# Mutating a helical minibinder against a bacterial oxidoreductase

Target, an oxidoreductase from Pseudomonadota: MSTGFIGLGAMGAPMARHLHARGLLAVVGNRTAAKAQSLAQELGVAAAASAADFAGCDVVALCVSLDADVIENVQALAAVLPAGAVVVDHSTVSVDTARQARDLLAAKGIGFIDAPVSGGVEGARNGKLSVMAGGDAAELAKARPVLDAYAARITHMGDTGAGQATKAVNQVLVAGINEAVCEGLALGEKLGLDPDKLLPTLMAGAAGNWFLEKRGATMLANQFTPGFKCAHLLKDLRIVHGMASALGLRTTVIEQALADYAELVERGEGDADTSALITLKRG

Starting binder, 67 residues: SYEEELEEIKERMRELQKEIRFLLKLFKENGRDPEIMKEFLEALDEWFELLDEKEELEEEEEEEEEN

Folding the sequences together gives this model.
């Protein structure tokens, strides 16, 4: 099996390294050619000069930033990949973009799997990502050895777009939890409560959650080293808002979180952990 | 040049930050007005495009300095 990997940012580069460690990686690509050339030289694999350099791949994985980037790469790959190849997109994009990518590739007999991930940069480095996949079961099965290189969990959520839909639902929950936890802990601070007593007490009850557990102490100590950046959550919420609005949902939590995380980014906190939200809650 | 390109991106991002700040103020004054929301989302879309470009340029700079 010969695999290409496009998009060598903070998430993509470690994923590509895991493929190399499994003997699966043949070629890497990136919008910024120097990054692809550097990693390719380090690993002893090819750096793509154009999409044509992926023509020998059975599977090409994407991990890029914007919906437009996914479509540009898919269009280029559709022109060069043989029928029966599979493109796997790990980017976080809209369901409509996933379906557009599927349609572009299906016209050439090429498979498509929307496969956004969770676990952050640490999950990518450790090869422990959770993959939420949408698409045809047989095409997912063909991509499975690639996903196994960097995923601890692979869940087939349904047809094309179900992976992105699952990610969108997750980000609504993340946003709501972040808002509630940061606001509640800011309240506790203003009331003079002792964090060493407060945090275990809250965790023992129905308010307990992953974000409170992993970020409660650090946010109260004003430590915002990113596990997940404010700017990245803001991007995800922008995507989710478009989807939810088109479906006619009331988007109160999404809109409040969009405004708050946009304010954090405006204040220069885009690279801080999403728990930096507590700084706005303090007033 | 690379440095000129990066500074142009940073300057446009600073302009967008001011626009976003203004739009957030309008939310406080006018609620979630659909036209204000549209302008806000458009500003965010451009911000994300520039942020992606900026991060790629900064990663190239880091790789060159390490070599």
């Amino acid at each position: 099996m010969s695999t290409g990997f496009i998009g060598l940012g903070a998430m993509g580069a470690p994923m590509a390294r895991h493929l190399h460690a499994r003997g699966l990686l043949a070629v890497v690509g990136n919008r910024t050619a120097a990054k692809a050339q550097s990693l390719a030289q380090e690993l002893g694999v090819a750096a793509a000069a154009s999409a044509a350099d992926f023509a020998g791949c059975d599977v090409v994985a994407l991990c890029v930033s914007l919906d437009a980037d996914v479509i540009e790469n898919v269009q280029a790959l559709a022109a060069v990949l043989p029928a029966g190849a599979v493109v796997v997109d790990h980017s976080t994009v809209s369901v409509d973009t996933a379906r557009q990518a599927r349609d572009l590739l299906a016209a050439k007999g090429i498979g498509f799997i929307d496969a956004p991930v969770s676990g952050g940069v640490e999950g990518a480095r450790n090869g422990k990502l959770s993959v939420m996949a949408g698409g045809d079961a047989a095409e997912l099965a063909k991509a499975r050895p690639v996903l196994d290189a960097y995923a601890a969990r692979i869940t087939h959520m349904g047809d094309t777009g179900a992976g992105q839909a699952t990610k969108a639902v997750n980000q609504v929950l993340v946003a709501g939890i972040n808002e509630a936890v940061c606001e509640g802990l800011a309240l506790g601070e203003k009331l003079g409560l002792d964090p060493d007593k407060l945090l275990p007490t809250l965790m023992a009850g129905a308010a307990g959650n992953w974000f409170l557990e992993k970020r409660g102490a650090t946010m109260l100590a004003n430590q915002f080293t990113p596990g997940f950046k404010c700017a990245h959550l803001l991007k995800d919420l922008r995507i989710v808002h478009g989807m939810a609005s088109a479906l006619g949902l009331r988007t109160t939590v999404i809109e409040q979180a969009l405004a708050d995380y946009a304010e954090l980014v405006e204040r220069g906190e885009g690279d801080a952990d999403t728990s930096a939200l507590i700084t706005l809650k303090r007033g | 040049s690379y440095e000129e390109e990066l500074e142009e991106i940073k300057e446009r991002m600073r302009e967008l930050q001011k626009e976003i700040r203004f739009l957030l103020k309008l939310f406080k004054e006018n609620g979630r007005d659909p036209e204000i929301m549209k302008e806000f989302l458009e500003a965010l879309d451009e911000w994300f495009e520039l942020l992606d470009e900026k991060e790629e340029l900064e990663e190239e700079e880091e790789e060159e300095e390490e070599n």

The binder's first helix lay against target Ala259, Ala262, Glu263 and Glu266. Its second ran across Leu258, Leu234 and Arg238 toward Leu66, Arg31 and Lys35, crossing both hydrophobic and charged surface. All structures and outcomes here were computed by structure prediction, not measured.

## Glutamate 49 to proline

With glutamate 49 changed to proline, predicted affinity improved. Both residues packed against target Leu66, but proline offered that hydrophobic neighbour an uncharged ring. Proline usually strains a helix, and here it may have adjusted the backbone usefully: binder Glu55 gained a salt bridge to target Lys229 and a hydrogen bond to His232. The mutation was kept.

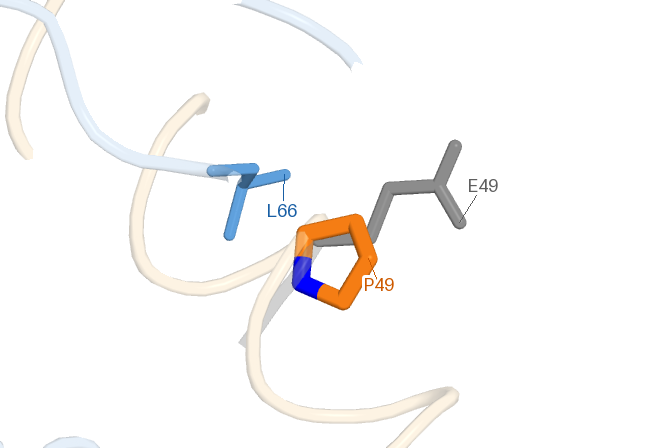
Glutamate 49 to proline beside target Leu66, with the old side chain gray, the new one orange and target residues blue. Only one of the repeated predictions is pictured each time, with dashes for its possible hydrogen bonds; a bond that most other predictions lack is treated as absent in the text.

## Leucine 41 to aspartate

The leucine 41 to aspartate variant was predicted to underperform the best design so far. Leucine had packed against target Arg238, whereas aspartate formed a salt bridge and a backbone hydrogen bond with it. Binder Asp45 already paired with that arginine, so a second acid may have added too little to repay the lost packing.

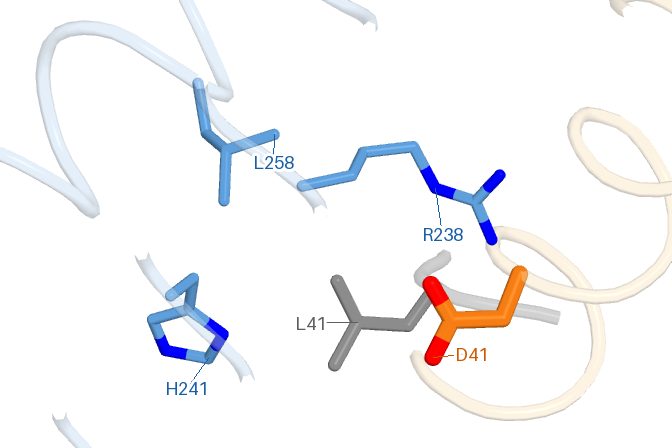
Leucine 41 to aspartate, with target Arg238, His241 and Leu258.

## Leucine 44 to methionine

Changing leucine 44 to methionine loosened the modelled grip on the target. Methionine kept the contact with target Leu234 and also reached Leu258, so the contacts did not explain the decline. Its flexible chain may have fitted less well than branched leucine.

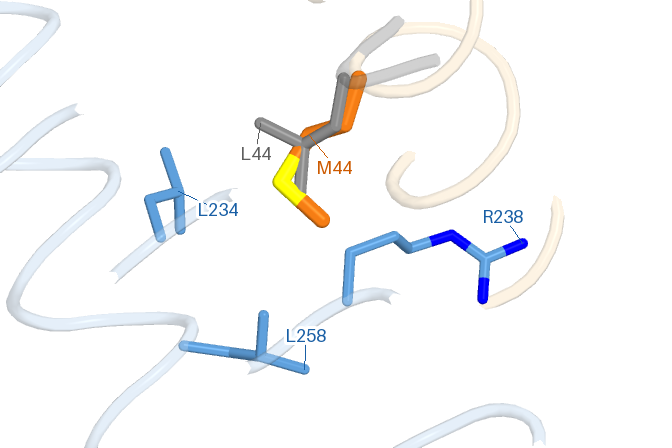
Leucine 44 to methionine, with target Leu234, Arg238 and Leu258.

## Leucine 44 to alanine

For predicted binding, leucine 44 to alanine was very harmful. Packing against target Leu234 disappeared, no steady contact replaced it, and the binder shifted. A methyl group was probably too small to cover this hydrophobic patch.

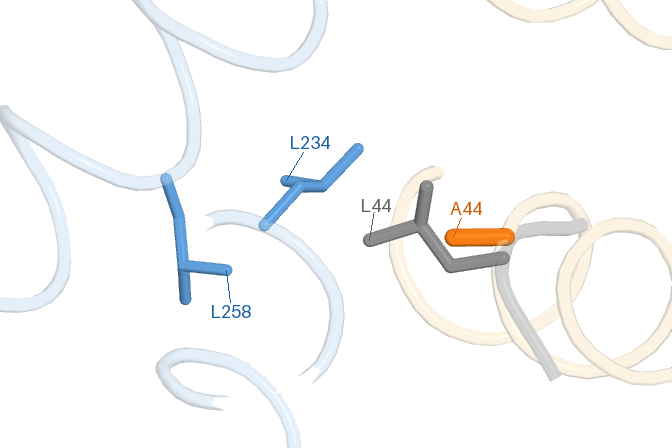
Leucine 44 to alanine, with target Leu234 and Leu258.

## Proline 49 to isoleucine

After proline 49 was changed to isoleucine, computed affinity worsened. Isoleucine only grazed target Leu66. The binder moved, and its Trp47, Phe48 and Asp52 lost contacts with target Ala231, Arg238 and Ser65, respectively. This suggested that proline's advantage lay in its shape or backbone geometry more than in hydrophobicity alone.

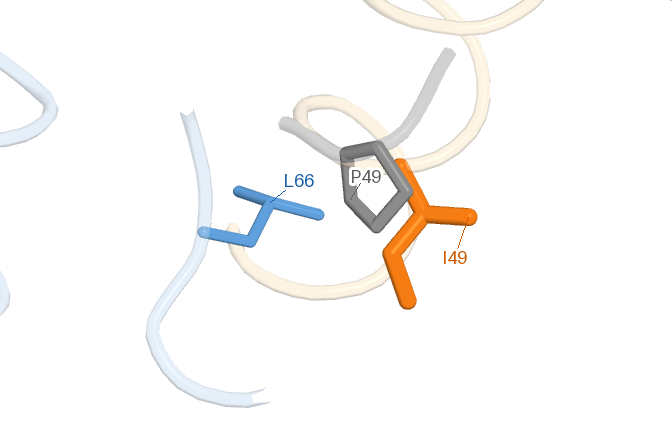
Proline 49 to isoleucine beside target Leu66.

## Leucine 24 to tyrosine

The leucine 24 to tyrosine variant fell behind the best design so far in the prediction. Leucine had rested on target Ala259, Ala262 and Glu263, while tyrosine retained only Ala259 in an altered pose. The ring was probably too bulky for the space between the helices.

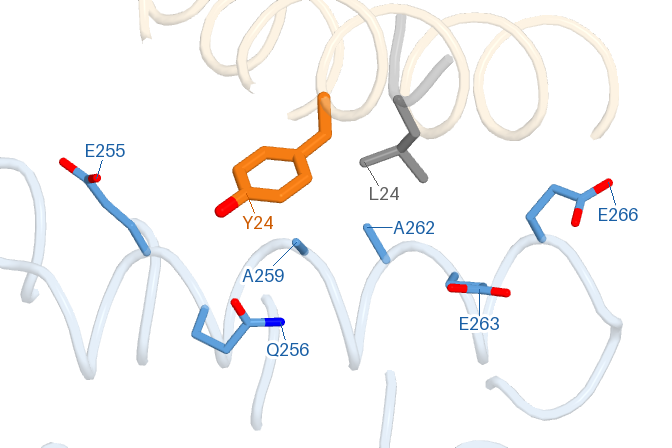
Leucine 24 to tyrosine, with target residues including Ala259, Ala262 and Glu263.

## Isoleucine 20 to leucine

With isoleucine 20 mutated to leucine, the binder was expected to hold on about as tightly. Isoleucine's packing against target Ala262 was lost without a replacement, suggesting that this contact contributed little. Isoleucine stayed.

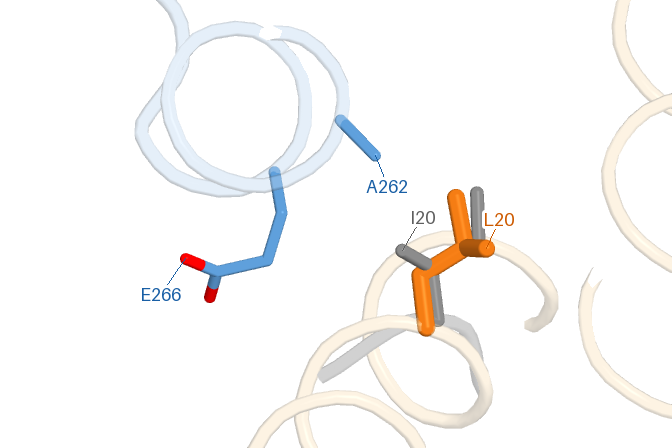
Isoleucine 20 to leucine, with target Ala262 and Glu266.

## Leucine 44 to aspartate

Leucine 44 to aspartate was severely damaging to predicted binding. The variant could not be placed on the target with confidence, so its contacts were unknown. Putting a charge where leucine had covered target Leu234 was a plausible cause.

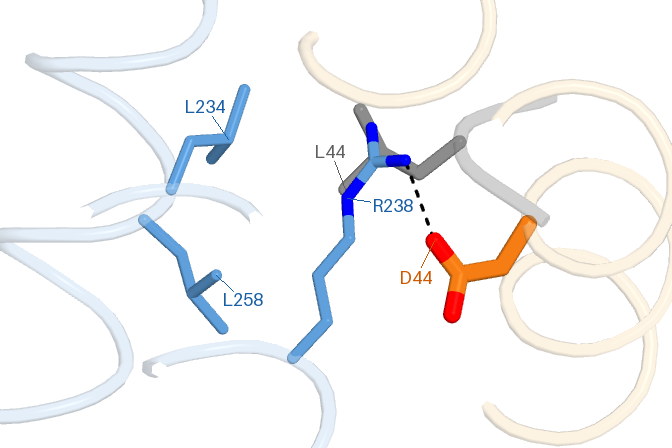
Leucine 44 to aspartate, with target Leu234, Arg238 and Leu258.

## Aspartate 52 to serine

Mutating aspartate 52 to serine raised predicted affinity. Aspartate had formed a salt bridge with target Arg31, but also sat near the like charge of target Asp69. Serine hydrogen-bonded to Arg31, preserved a hydrogen bond to Ser65 and packed against Leu66. Relief of repulsion probably outweighed the lost salt bridge. Binder Gln17, Ile20 and Leu44 also gained packing, and serine joined Pro49 in the best design so far.

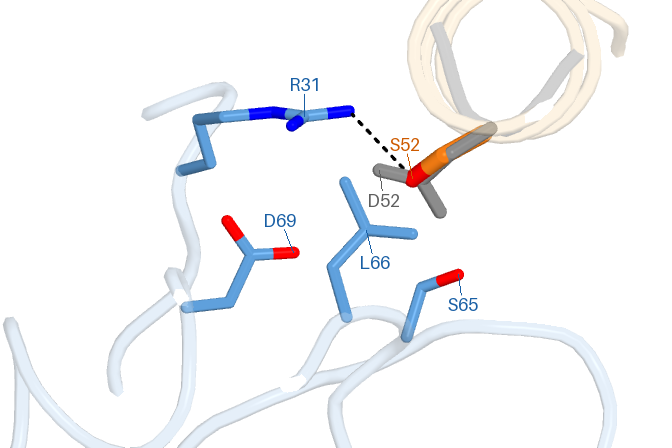
Aspartate 52 to serine, with target Arg31, Ser65, Leu66 and Asp69.

## Glutamate 63 to alanine

The glutamate 63 to alanine variant was computed to do worse than the best design so far. Glutamate had brushed target Val121, Pro226 and Gly227, and alanine merely brushed Ala34. The cost may have come from the accompanying shift, which separated binder Gln17 from target Val265 and binder Leu44 from target Leu258.

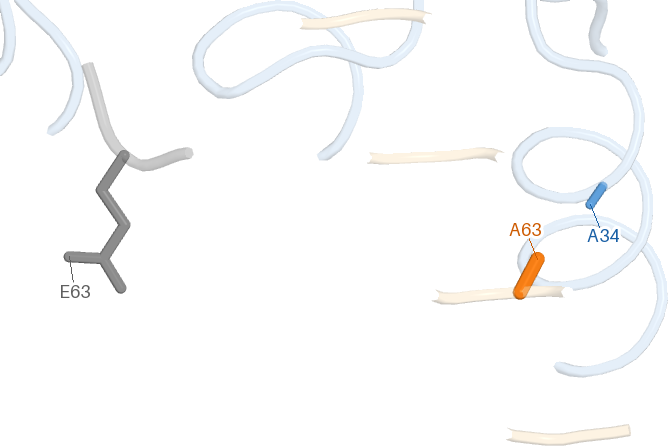
Glutamate 63 to alanine near target Ala34, with the old binder laid onto the new pose.

## Glutamate 61 to valine

Changing glutamate 61 to valine weakened the predicted hold on the target. A salt bridge to target Arg125 vanished, and valine found no lasting partner. The binder shifted and lost the same Gln17 and Leu44 packing as in the previous variant, suggesting that these acidic residues helped set its orientation.

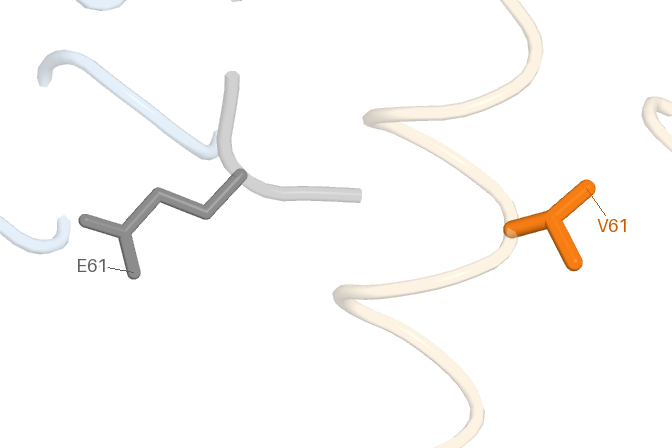
Glutamate 61 to valine, with the old binder laid onto the new pose and no target residue close enough to draw.

## Leucine 24 to valine

For modelled binding, leucine 24 to valine was detrimental. The shorter side chain kept target Ala259 but no longer reached Ala262 or Glu263. New salt bridges from binder Lys28 and Lys54 did not compensate. Since tyrosine had lost the same contacts, the position appeared to need leucine's intermediate size.

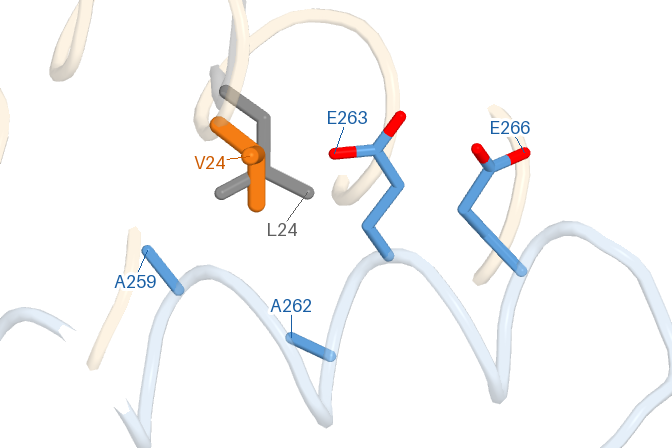
Leucine 24 to valine, with target Ala259, Ala262, Glu263 and Glu266.

## Glutamate 64 to asparagine

With glutamate 64 changed to asparagine, predicted affinity was roughly maintained. Glutamate had only skimmed target Glu122, Gly227 and Phe228, so there was probably little to lose when asparagine made no stable contact. A shift in pose and the loss of binder Ser52's hydrogen bond to target Ser65 were tolerated. The mutation was not kept.

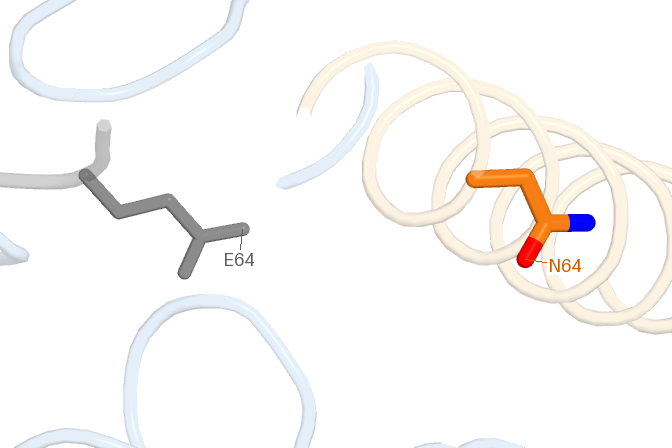
Glutamate 64 to asparagine, with the old binder laid onto the new pose and no target residue near enough to draw.

## Leucine 51 to isoleucine

The leucine 51 to isoleucine variant trailed the best design so far in predicted binding. Marginal contact with target Ala231 and His232 gave way to marginal contact with Val265. The binder moved, and its Ile20 left target Ala262. Branching nearer the backbone apparently disturbed the fit without extending the side chain's reach.

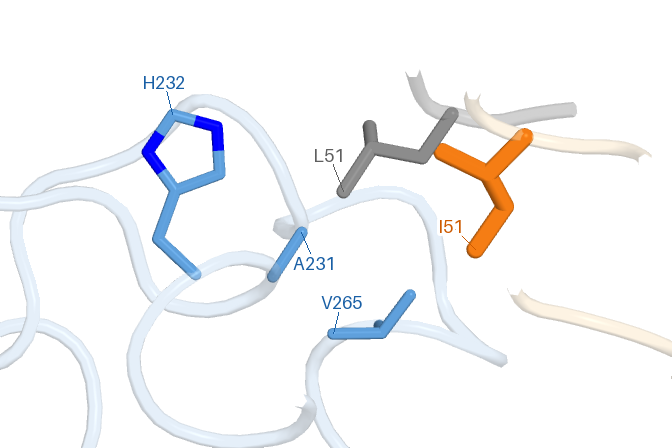
Leucine 51 to isoleucine, with target Ala231, His232 and Val265.

## Glutamate 53 to glutamine

After glutamate 53 became glutamine, the modelled grip was about as tight as before. A faint contact with target Arg31 disappeared, and in the shifted pose binder Ser52 also lost its hydrogen bonds to that arginine. This supported the idea that serine had helped mainly by removing a charge. Glutamate was retained.

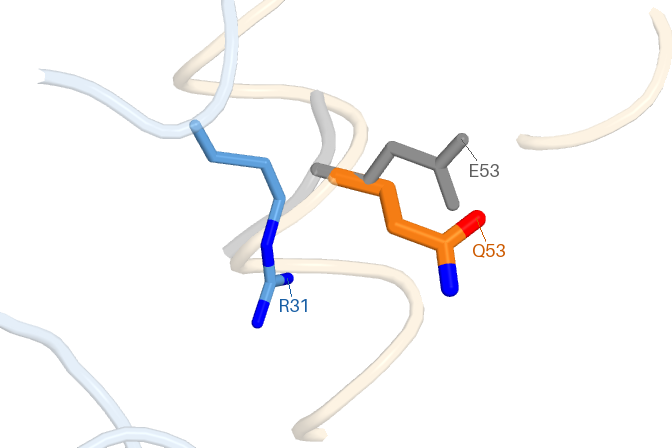
Glutamate 53 to glutamine beside target Arg31.

## Leucine 51 to phenylalanine

For predicted binding, leucine 51 to phenylalanine was beneficial. Where leucine had hardly reached the target, the ring packed against its Lys229, Ala231, Gly270 and Asp271, probably filling vacant space. As the pose adjusted, binder Lys54 formed a salt bridge with target Asp271, and binder Glu55 with target Lys229. The mutation was kept.

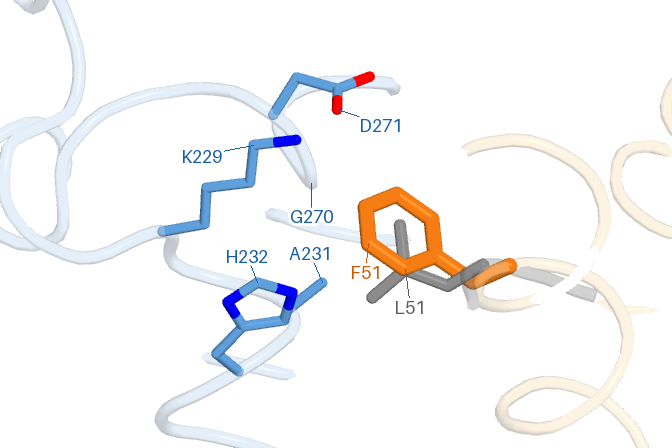
Leucine 51 to phenylalanine, with target Lys229, Ala231, His232, Gly270 and Asp271.

## The resulting design

The best design overall combined Pro49, Phe51 and Ser52. It had a confidently modelled interface and was predicted to bind far better than the start.

Final binder: SYEEELEEIKERMRELQKEIRFLLKLFKENGRDPEIMKEFLEALDEWFPLFSEKEELEEEEEEEEEN

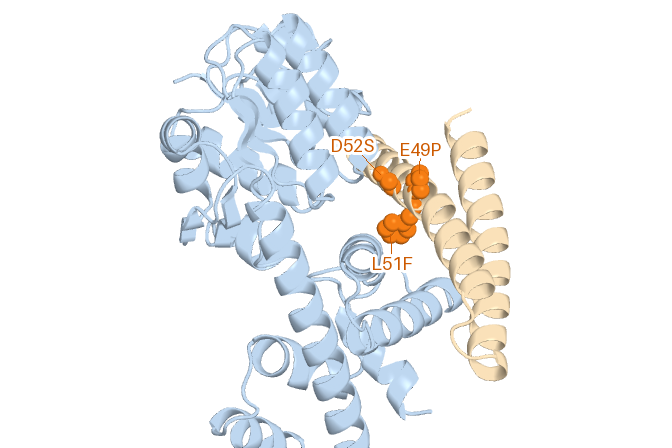
The final complex, with the target pale blue, the binder pale orange and side chains that differ from the start as orange spheres.

## What this target wants from a binder

The predictions favored leucine at binder position 44 against target Leu234 and Leu258, at 24 against Ala259, Ala262 and Glu263, and at 41 against Arg238. Binder Phe40, Trp47 and Phe48 completed this hydrophobic face, though none was mutated. The preferred additions were an aromatic ring at 51 near target Ala231 and Gly270, proline at 49 against Leu66, and a small, neutral polar residue at 52 near Asp69.

Around that face, binder Arg21, Asp45, Lys54 and Glu55 paired with opposite charges on the target. The predictions also favored keeping glutamate at 61 and 63, while tolerating the changes tried at 20, 53 and 64. They disfavored shrinking or charging position 44 most strongly, and also went against resizing position 24, placing isoleucine at 49 or 51, and trading the packing at 41 for a salt bridge.